Q: The target is a Post-SET domain-containing protein, or possibly one domain of it: MTVEQVPHWAQPSHPNFITIKTYKEGSFSKYASASNPVSANTVVADFSAATPASEKAYSSVQVSETDHIELNSDLLYANHSCNPNVVFDTDKGEVRTVRNIQEGEPITFNYLSTEWDMAQAFKCECGSDNCLGEIQGARYVPTKVLSGQFINSHIRRLQEKRDAAAGKA

The starting design is an 86-residue helical minibinder: QTKLEKGVEELAKLVIDEYKEMKELGMSADDFQANFLLAVNEPDSELVKMIEKVADKYGLSDEETEELVLFTIKQVEKEIKEIENN

Folding the sequences together gives this model.
């Protein structure tokens, strides 16, 4: 197997916001941590490095009812939380904080805000009061449950289509 | 049991042990699998070091080491699915 170097982008891609860390010495698992304190409601990144992806994958982010992108940046290392500290706003093409973030804090967004139907479901242990338990995509979550969180317009449109179809059955 | 099969069993166990630990720390299955696939392709990653160590232990050729990686990816995906479905 020919192994190409990853990441294929210059790291750090977002030095003022993201520092890539491992959970412990000897671990291959990485996550994005905040390089500096950041106030709520601050735009911290855009998707200028992104390229179209042909299909959904573990590394891609859904940006429309059918389209996915590869981020091609350290944003890839932002993990899921049911109570996130950023939103990935795919309509504006930006990442924006939704609460104050401390230096060293893991950077997280809610995958249900972008992903309709994920390739792999998982049991979430984020520990938040609003944790959904099982995460498989917004398709499997009632519209009301997500109404208090940021969700992207493509998710809202898919919710409307699903709900309309269910009313006809 | 072939030397390749022993290698896959050992490497998959190492990866799944890390998954279980990362899950305890809040990492989702999707995040872990993305990290795992990226680490396979990263020449200096701790995962590549694990692969090389297992390959050396069982005397695997370069071609067998490529098979080790491919079969381990499949085995890990299967085991994570089993963990998350129960």
């Amino acid at each position: 197997m020919t192994v190409e170097q990853v990441p294929h982008w210059a790291q750090p891609s977002h030095p003022n916001f993201i520092t890539i860390k491992t959970y412990k010495e000897g671990s291959f698992s990485k996550y994005a941590s905040a390089s500096n304190p950041v106030s709520a409601n601050t735009v911290v990144a855009d998707f200028s490095a992104a390229t179209p992806a042909s299909e959904k994958a573990y590394s891609s982010v859904q940006v429309s009812e059918t389209d996915h992108i590869e981020l091609n940046s350290d944003l890839l290392y932002a993990n899921h939380s049911c109570n996130p500290n950023v939103v990935f706003d795919t309509d504006k093409g930006e990442v924006r904080t939704v609460r104050n973030i401390q230096e060293g804090e893991p950077i997280t967004f809610n995958y249900l805000s972008t992903e309709w139907d994920m390739a792999q479901a998982f049991k979430c242990e984020c520990g938040s009061d609003n944790c959904l338990g099982e995460i498989q995509g917004a398709r499997y979550v009632p519209t009301k449950v997500l109404s208090g969180q940021f969700i992207n317009s493509h998710i809202r449109r898919l919710q409307e289509k699903r709900d309309a179809a269910a009313g006809k059955a | 049991q072939t030397k390749l099969e022993k290698g896959v069993e050992e490497l998959a166990k190492l990866v799944i042990d890390e998954y279980k630990e990362m899950k305890e720390l809040g990492m989702s299955a999707d995040d872990f699998q993305a990290n795992f696939l990226l680490a396979v392709n990263e020449p200096d990653s701790e995962l590549v070091k694990m692969i090389e160590k297992v390959a050396d232990k069982y005397g695997l050729s370069d071609e067998e080491t490529e098979e080790l990686v491919l079969f381990t990816i499949k085995q890990v995906e299967k085991e994570i699915k089993e963990i998350e479905n129960n």

What is the site like?

A: It is mostly loops. The target presents a stretch from Tyr23 to Lys30, along with Tyr58, Leu76 to Asn79, Tyr111 and a loop around Gln120. All structures and effects on binding here are computed, not measured.

Q: The starting design is our reference until something improves on it. In the binder's second helix, Ala39 rests against target Phe28. What does aspartate in its place do?

A: The mutation is computed to be unfavorable. Asp39 forms a salt bridge with target Lys30, but both it and binder Phe36 lose touch with Phe28. The charge pair probably cannot repay the lost nonpolar packing.

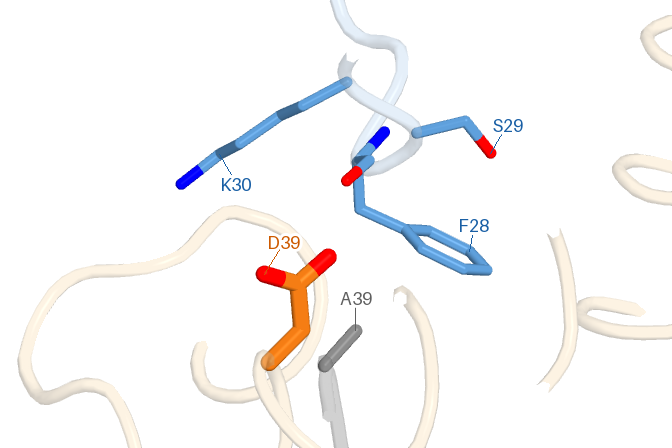
Aspartate (orange) in place of Ala39 (gray), with target Phe28, Ser29 and Lys30 (blue). These views use one predicted model apiece and draw its polar contacts as dashes; only those that persist from model to model count as bonds in the text.

Q: Val15, in the first helix, also touches target Phe28. How does methionine fare there?

A: It is computed to be unfavorable. Met15 still meets Phe28, but binder Glu18 loses its hydrogen bonds to target Phe28 and Ser29, suggesting that the longer side chain disturbs its neighbor.

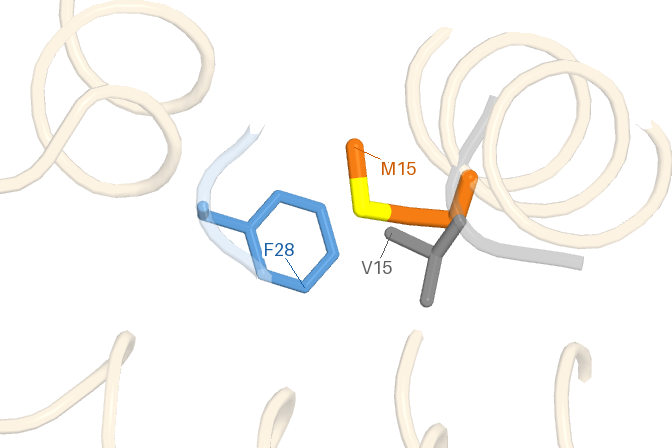
Methionine in place of Val15, with target Phe28.

Q: What about methionine in place of Gln33, which lies against target Tyr58 from the second helix?

A: This is computed to be favorable and becomes the reference. Met33 keeps the Tyr58 contact, and a nonpolar side chain plausibly suits the aromatic ring better than an amide does.

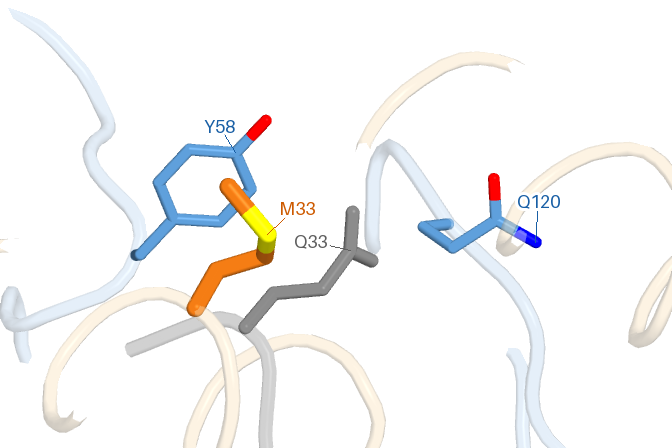
Methionine in place of Gln33, with target Tyr58 and Gln120.

Q: Glu18, in the first helix, hydrogen-bonds to target Ser27 and Ser29 and to the backbone of Phe28 and Ser29. What if leucine takes its place?

A: That is computed to be strongly unfavorable. Leu18 touches Ser27 and Phe28, as glutamate does, but its side chain cannot form hydrogen bonds. Those bonds appear to anchor this target loop.

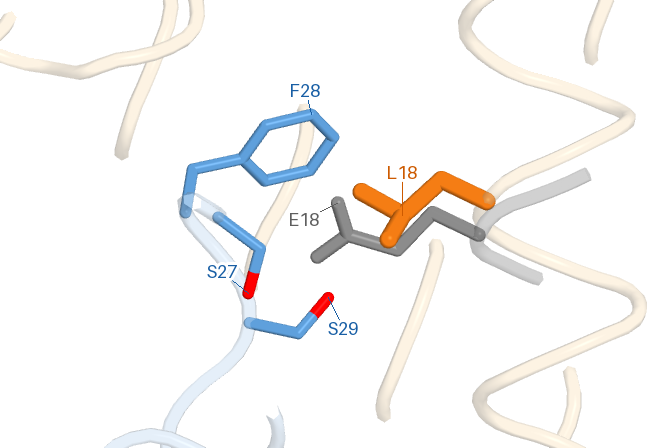
Leucine in place of Glu18, with target Ser27, Phe28 and Ser29.

Q: And arginine in place of Met33, the second-helix residue now against target Tyr58?

A: Arginine is computed to be unfavorable, so methionine stays. Arg33 leaves Tyr58 and only grazes target Gln120, while binder Asp30 also loses Tyr58. Uncovering the ring is the likely cost.

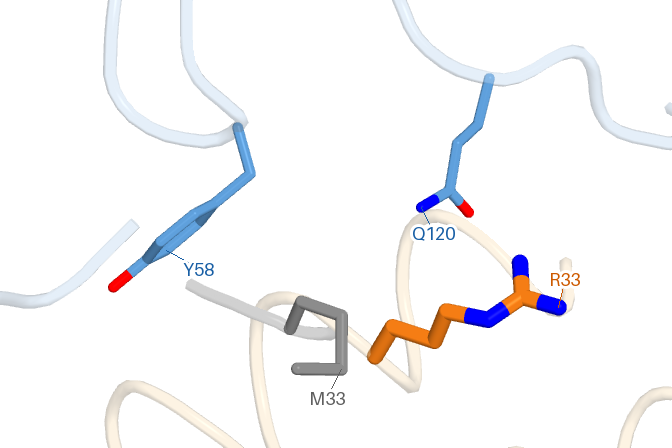
Arginine in place of Met33, with target Tyr58 and Gln120.

Q: Further along that helix, Phe36 contacts target Phe28. What happens with methionine in its place?

A: The round is computed to be neutral, and the reference stands. Met36 makes the same contact, so an aromatic ring seems unnecessary here.

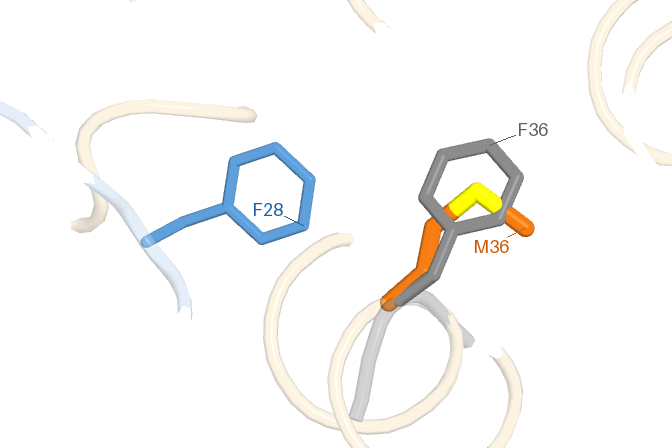
Methionine in place of Phe36, with target Phe28.

Q: Lys81, in the fourth helix, just brushes target Gln120. Does glutamate in its place matter?

A: The charge reversal is computed to be neutral and is not kept. Glu81 is just as marginal to the interface, which probably explains the indifference.

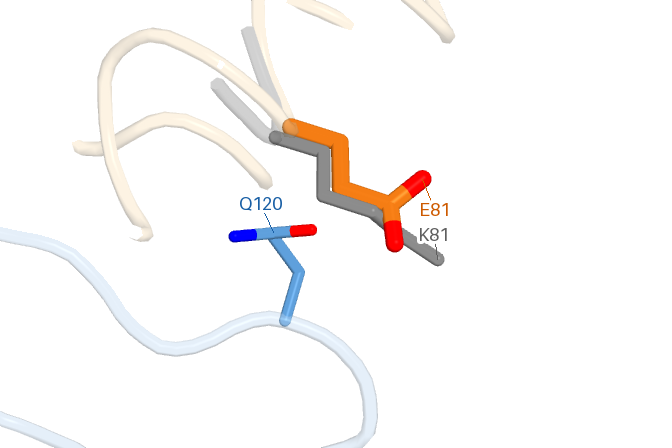
Glutamate in place of Lys81, with target Gln120.

Q: What about aspartate in place of Glu18, the first helix's hydrogen-bonding partner for target Ser27 to Ser29?

A: It is computed to be unfavorable. Asp18 touches target Phe28, but the hydrogen bonds are gone. Since aspartate keeps the charge and is one carbon shorter, this position seems to need reach as well as polarity.

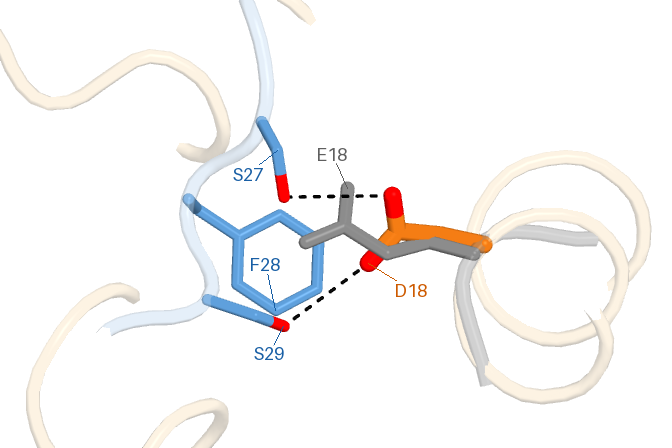
Aspartate in place of Glu18, with target Ser27, Phe28 and Ser29.

Q: Suppose leucine goes in place of Met33, where the second helix meets target Tyr58?

A: Computed to be favorable, this becomes the reference. Leu33 lies against both Tyr58 and target Gln120. Its branched, less flexible side chain may fit between them better while keeping the ring covered.

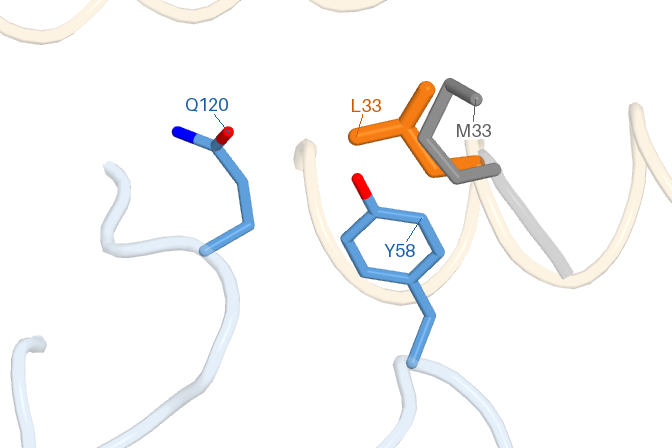
Leucine in place of Met33, with target Tyr58 and Gln120.

Q: In the third helix, Glu46 lies along target Gly26, Ser27 and Phe28. How does arginine do in its place?

A: The mutation is computed to be strongly unfavorable. Arg46 retains only Gly26, and binder Met50 loses Phe28. The longer, positive side chain probably sits poorly against this loop, though size and charge cannot be separated here.

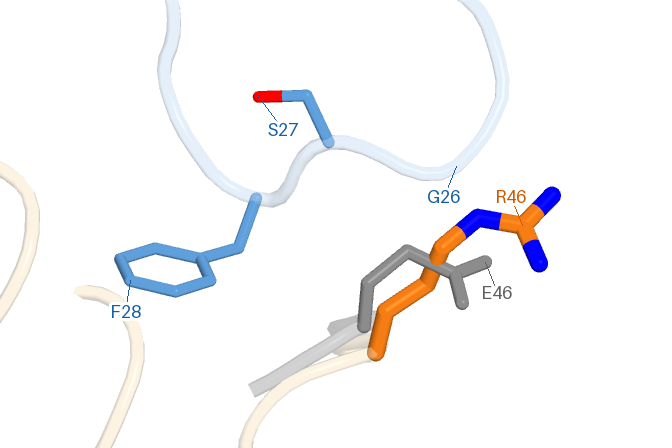
Arginine in place of Glu46, with target Gly26, Ser27 and Phe28.

Q: Asp30, early in the second helix, touches target Tyr58 and Met118. What does arginine bring there?

A: It is computed to be neutral, so aspartate stays. Arg30 keeps those contacts, hydrogen-bonds to the target backbone at Tyr58 and Ser60, reaches Tyr111 and forms a salt bridge with Glu115. The contacts do not explain the lack of gain.

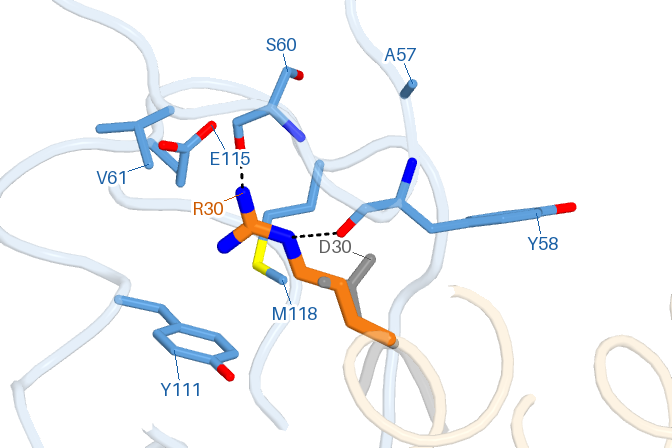
Arginine in place of Asp30, with target Tyr58, Ser60, Tyr111, Glu115 and Met118.

Q: And glycine in place of Leu47, a third-helix contact for target Phe28?

A: That round is computed to be unfavorable. Gly47 scarcely reaches Phe28. Removing the side chain likely leaves a gap by the ring, and glycine may also loosen the helix.

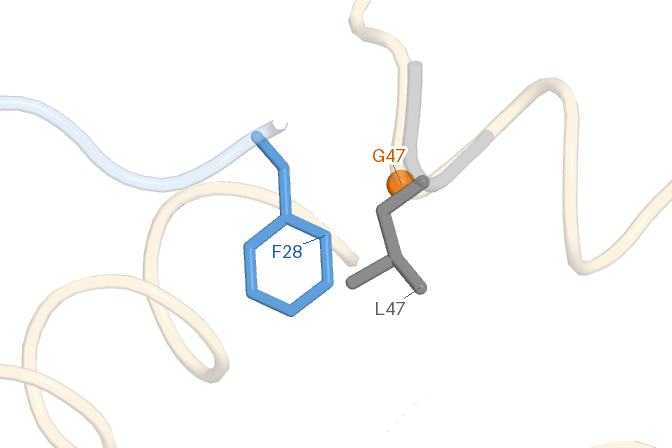
Glycine in place of Leu47, with target Phe28.

Q: Asn41 ends the second helix against target Val6. What about valine in its place?

A: Valine is computed to be neutral and is not adopted. It also touches Val6, so this contact seems to gain little from a nonpolar partner.

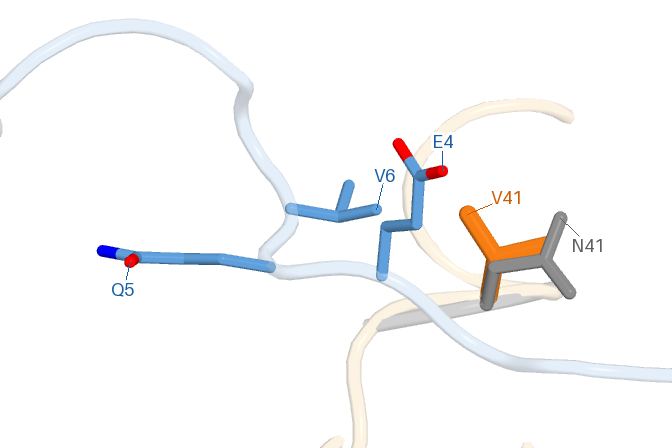
Valine in place of Asn41, with target Glu4, Gln5 and Val6.

Q: Asp31, in the second helix, contacts target Asn79 and hydrogen-bonds to target Tyr111. What follows from glutamine in its place?

A: This mutation is computed to be favorable and joins Leu33 in the reference. Gln31 gives up Tyr111, hydrogen-bonds to the backbone of target Leu76, and rests against Tyr77 and Asn79. Binder Ser28 also gains hydrogen bonds to Asn79. A longer, neutral amide can donate a hydrogen bond, which may suit this spot better than a carboxylate.

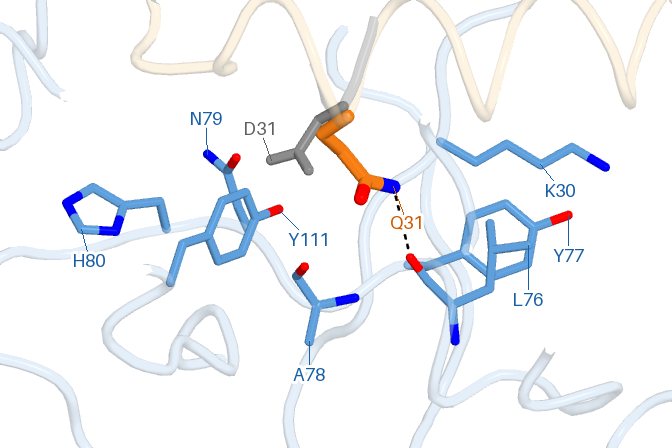
Glutamine in place of Asp31, with target Leu76, Tyr77, Asn79 and Tyr111.

Q: Pro43, in the loop after that helix, hardly meets target Val6. What if glutamate takes its place?

A: The change is computed to be neutral, and proline remains. Glu43 finds no lasting contact with the target, so the position probably contributes little.

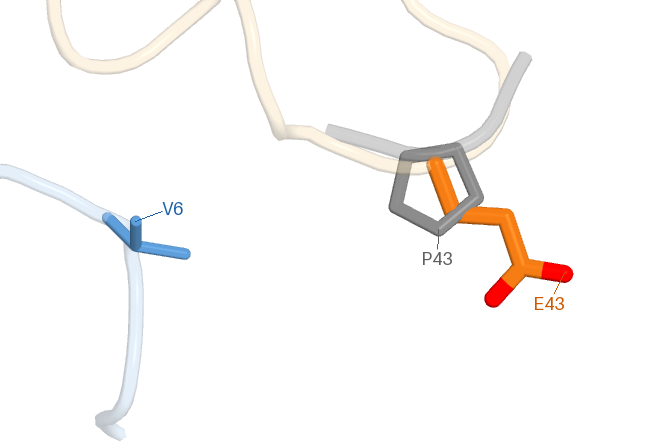
Glutamate in place of Pro43, with target Val6.

Q: With Gln31 now beside it, binder Asp30 still touches target Tyr58 and Met118. How does arginine in its place fare in this setting?

A: Again it is computed to be neutral and left out. Arg30 hydrogen-bonds to the target backbone at Tyr58 and Ser60, and binder Ser28 to target Tyr111. However, binder Lys23 loses its salt bridge to target Glu125, and none forms with Glu115. In both rounds, the cost of ordering and desolvating arginine may offset its gains.

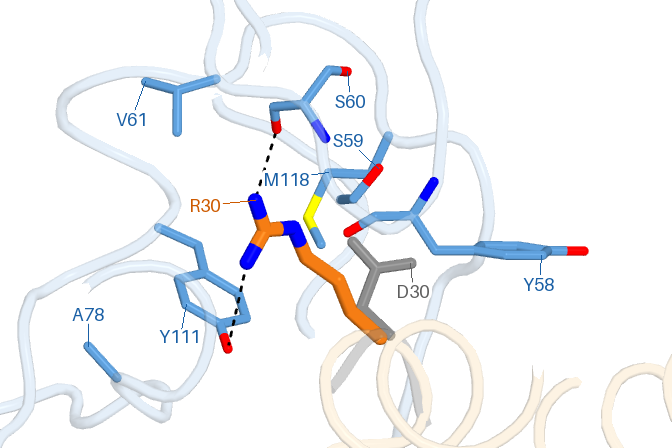
Arginine in place of Asp30, with target Tyr58, Ser60, Tyr111 and Met118.

Q: What about glutamate in place of Ile80, which leans on target Gln120 from the fourth helix?

A: It is computed to be strongly unfavorable. Glu80 still touches Gln120, but binder Ser28 loses its hydrogen bonds to target Asn79. A charge at this nonpolar position may unsettle the binder's packing nearby.

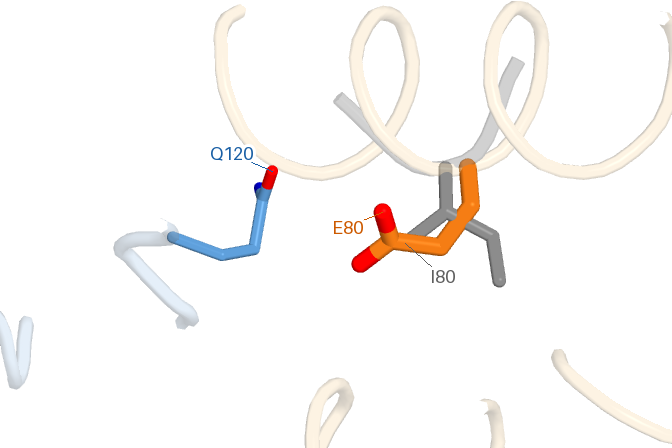
Glutamate in place of Ile80, with target Gln120.

Q: Met50, in the third helix, sits against target Phe28. What does lysine do in its place?

A: Lysine is computed to be neutral, leaving the reference unchanged. Lys50 loses Phe28 and only skims target Gly26, so this particular contact with the ring appears dispensable.

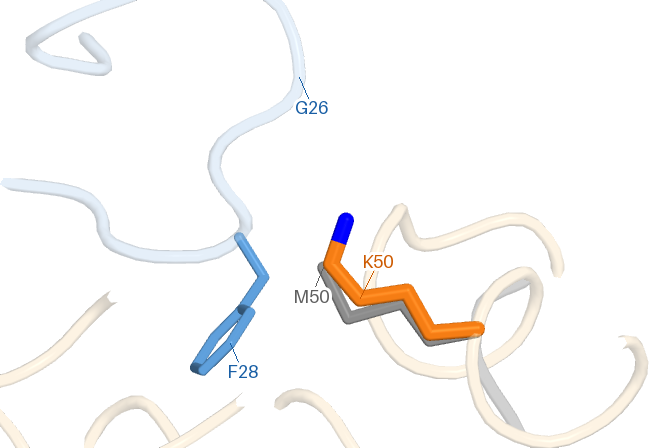
Lysine in place of Met50, with target Gly26 and Phe28.

Q: Which design comes out best overall?

A: The one with glutamine in place of Asp31 and leucine in place of Gln33. It is computed to be far more favorable than the start, with a confidently predicted interface: QTKLEKGVEELAKLVIDEYKEMKELGMSADQFLANFLLAVNEPDSELVKMIEKVADKYGLSDEETEELVLFTIKQVEKEIKEIENN

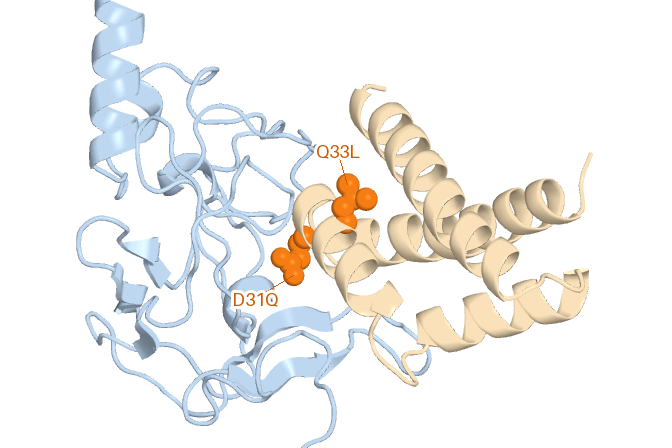
The final complex, with the target in pale blue, the binder in pale orange, and binder Gln31 and Leu33 as orange spheres.

Q: So what does this target want from a binder?

A: The predictions favor a nonpolar side chain at binder position 33 against target Tyr58, with leucine the best of those tried, and glutamine at 31 reaching the backbone of target Leu76. Along the target's Gly26 to Ser29 loop, they favor glutamate at binder position 18 for its hydrogen bonds, and glutamate over arginine at 46. Target Phe28 is best surrounded by nonpolar binder residues: Val15, Ala39, Leu47, and phenylalanine or methionine at 36.

They argue against putting arginine at binder position 33 or an acid at 39 or 80, shortening Glu18 or making it nonpolar, lengthening Val15, and stripping the side chain from Leu47. The mutations tried at 30, 41, 43, 50 and 81 make little predicted difference, and an added salt bridge alone is no assurance of a better design.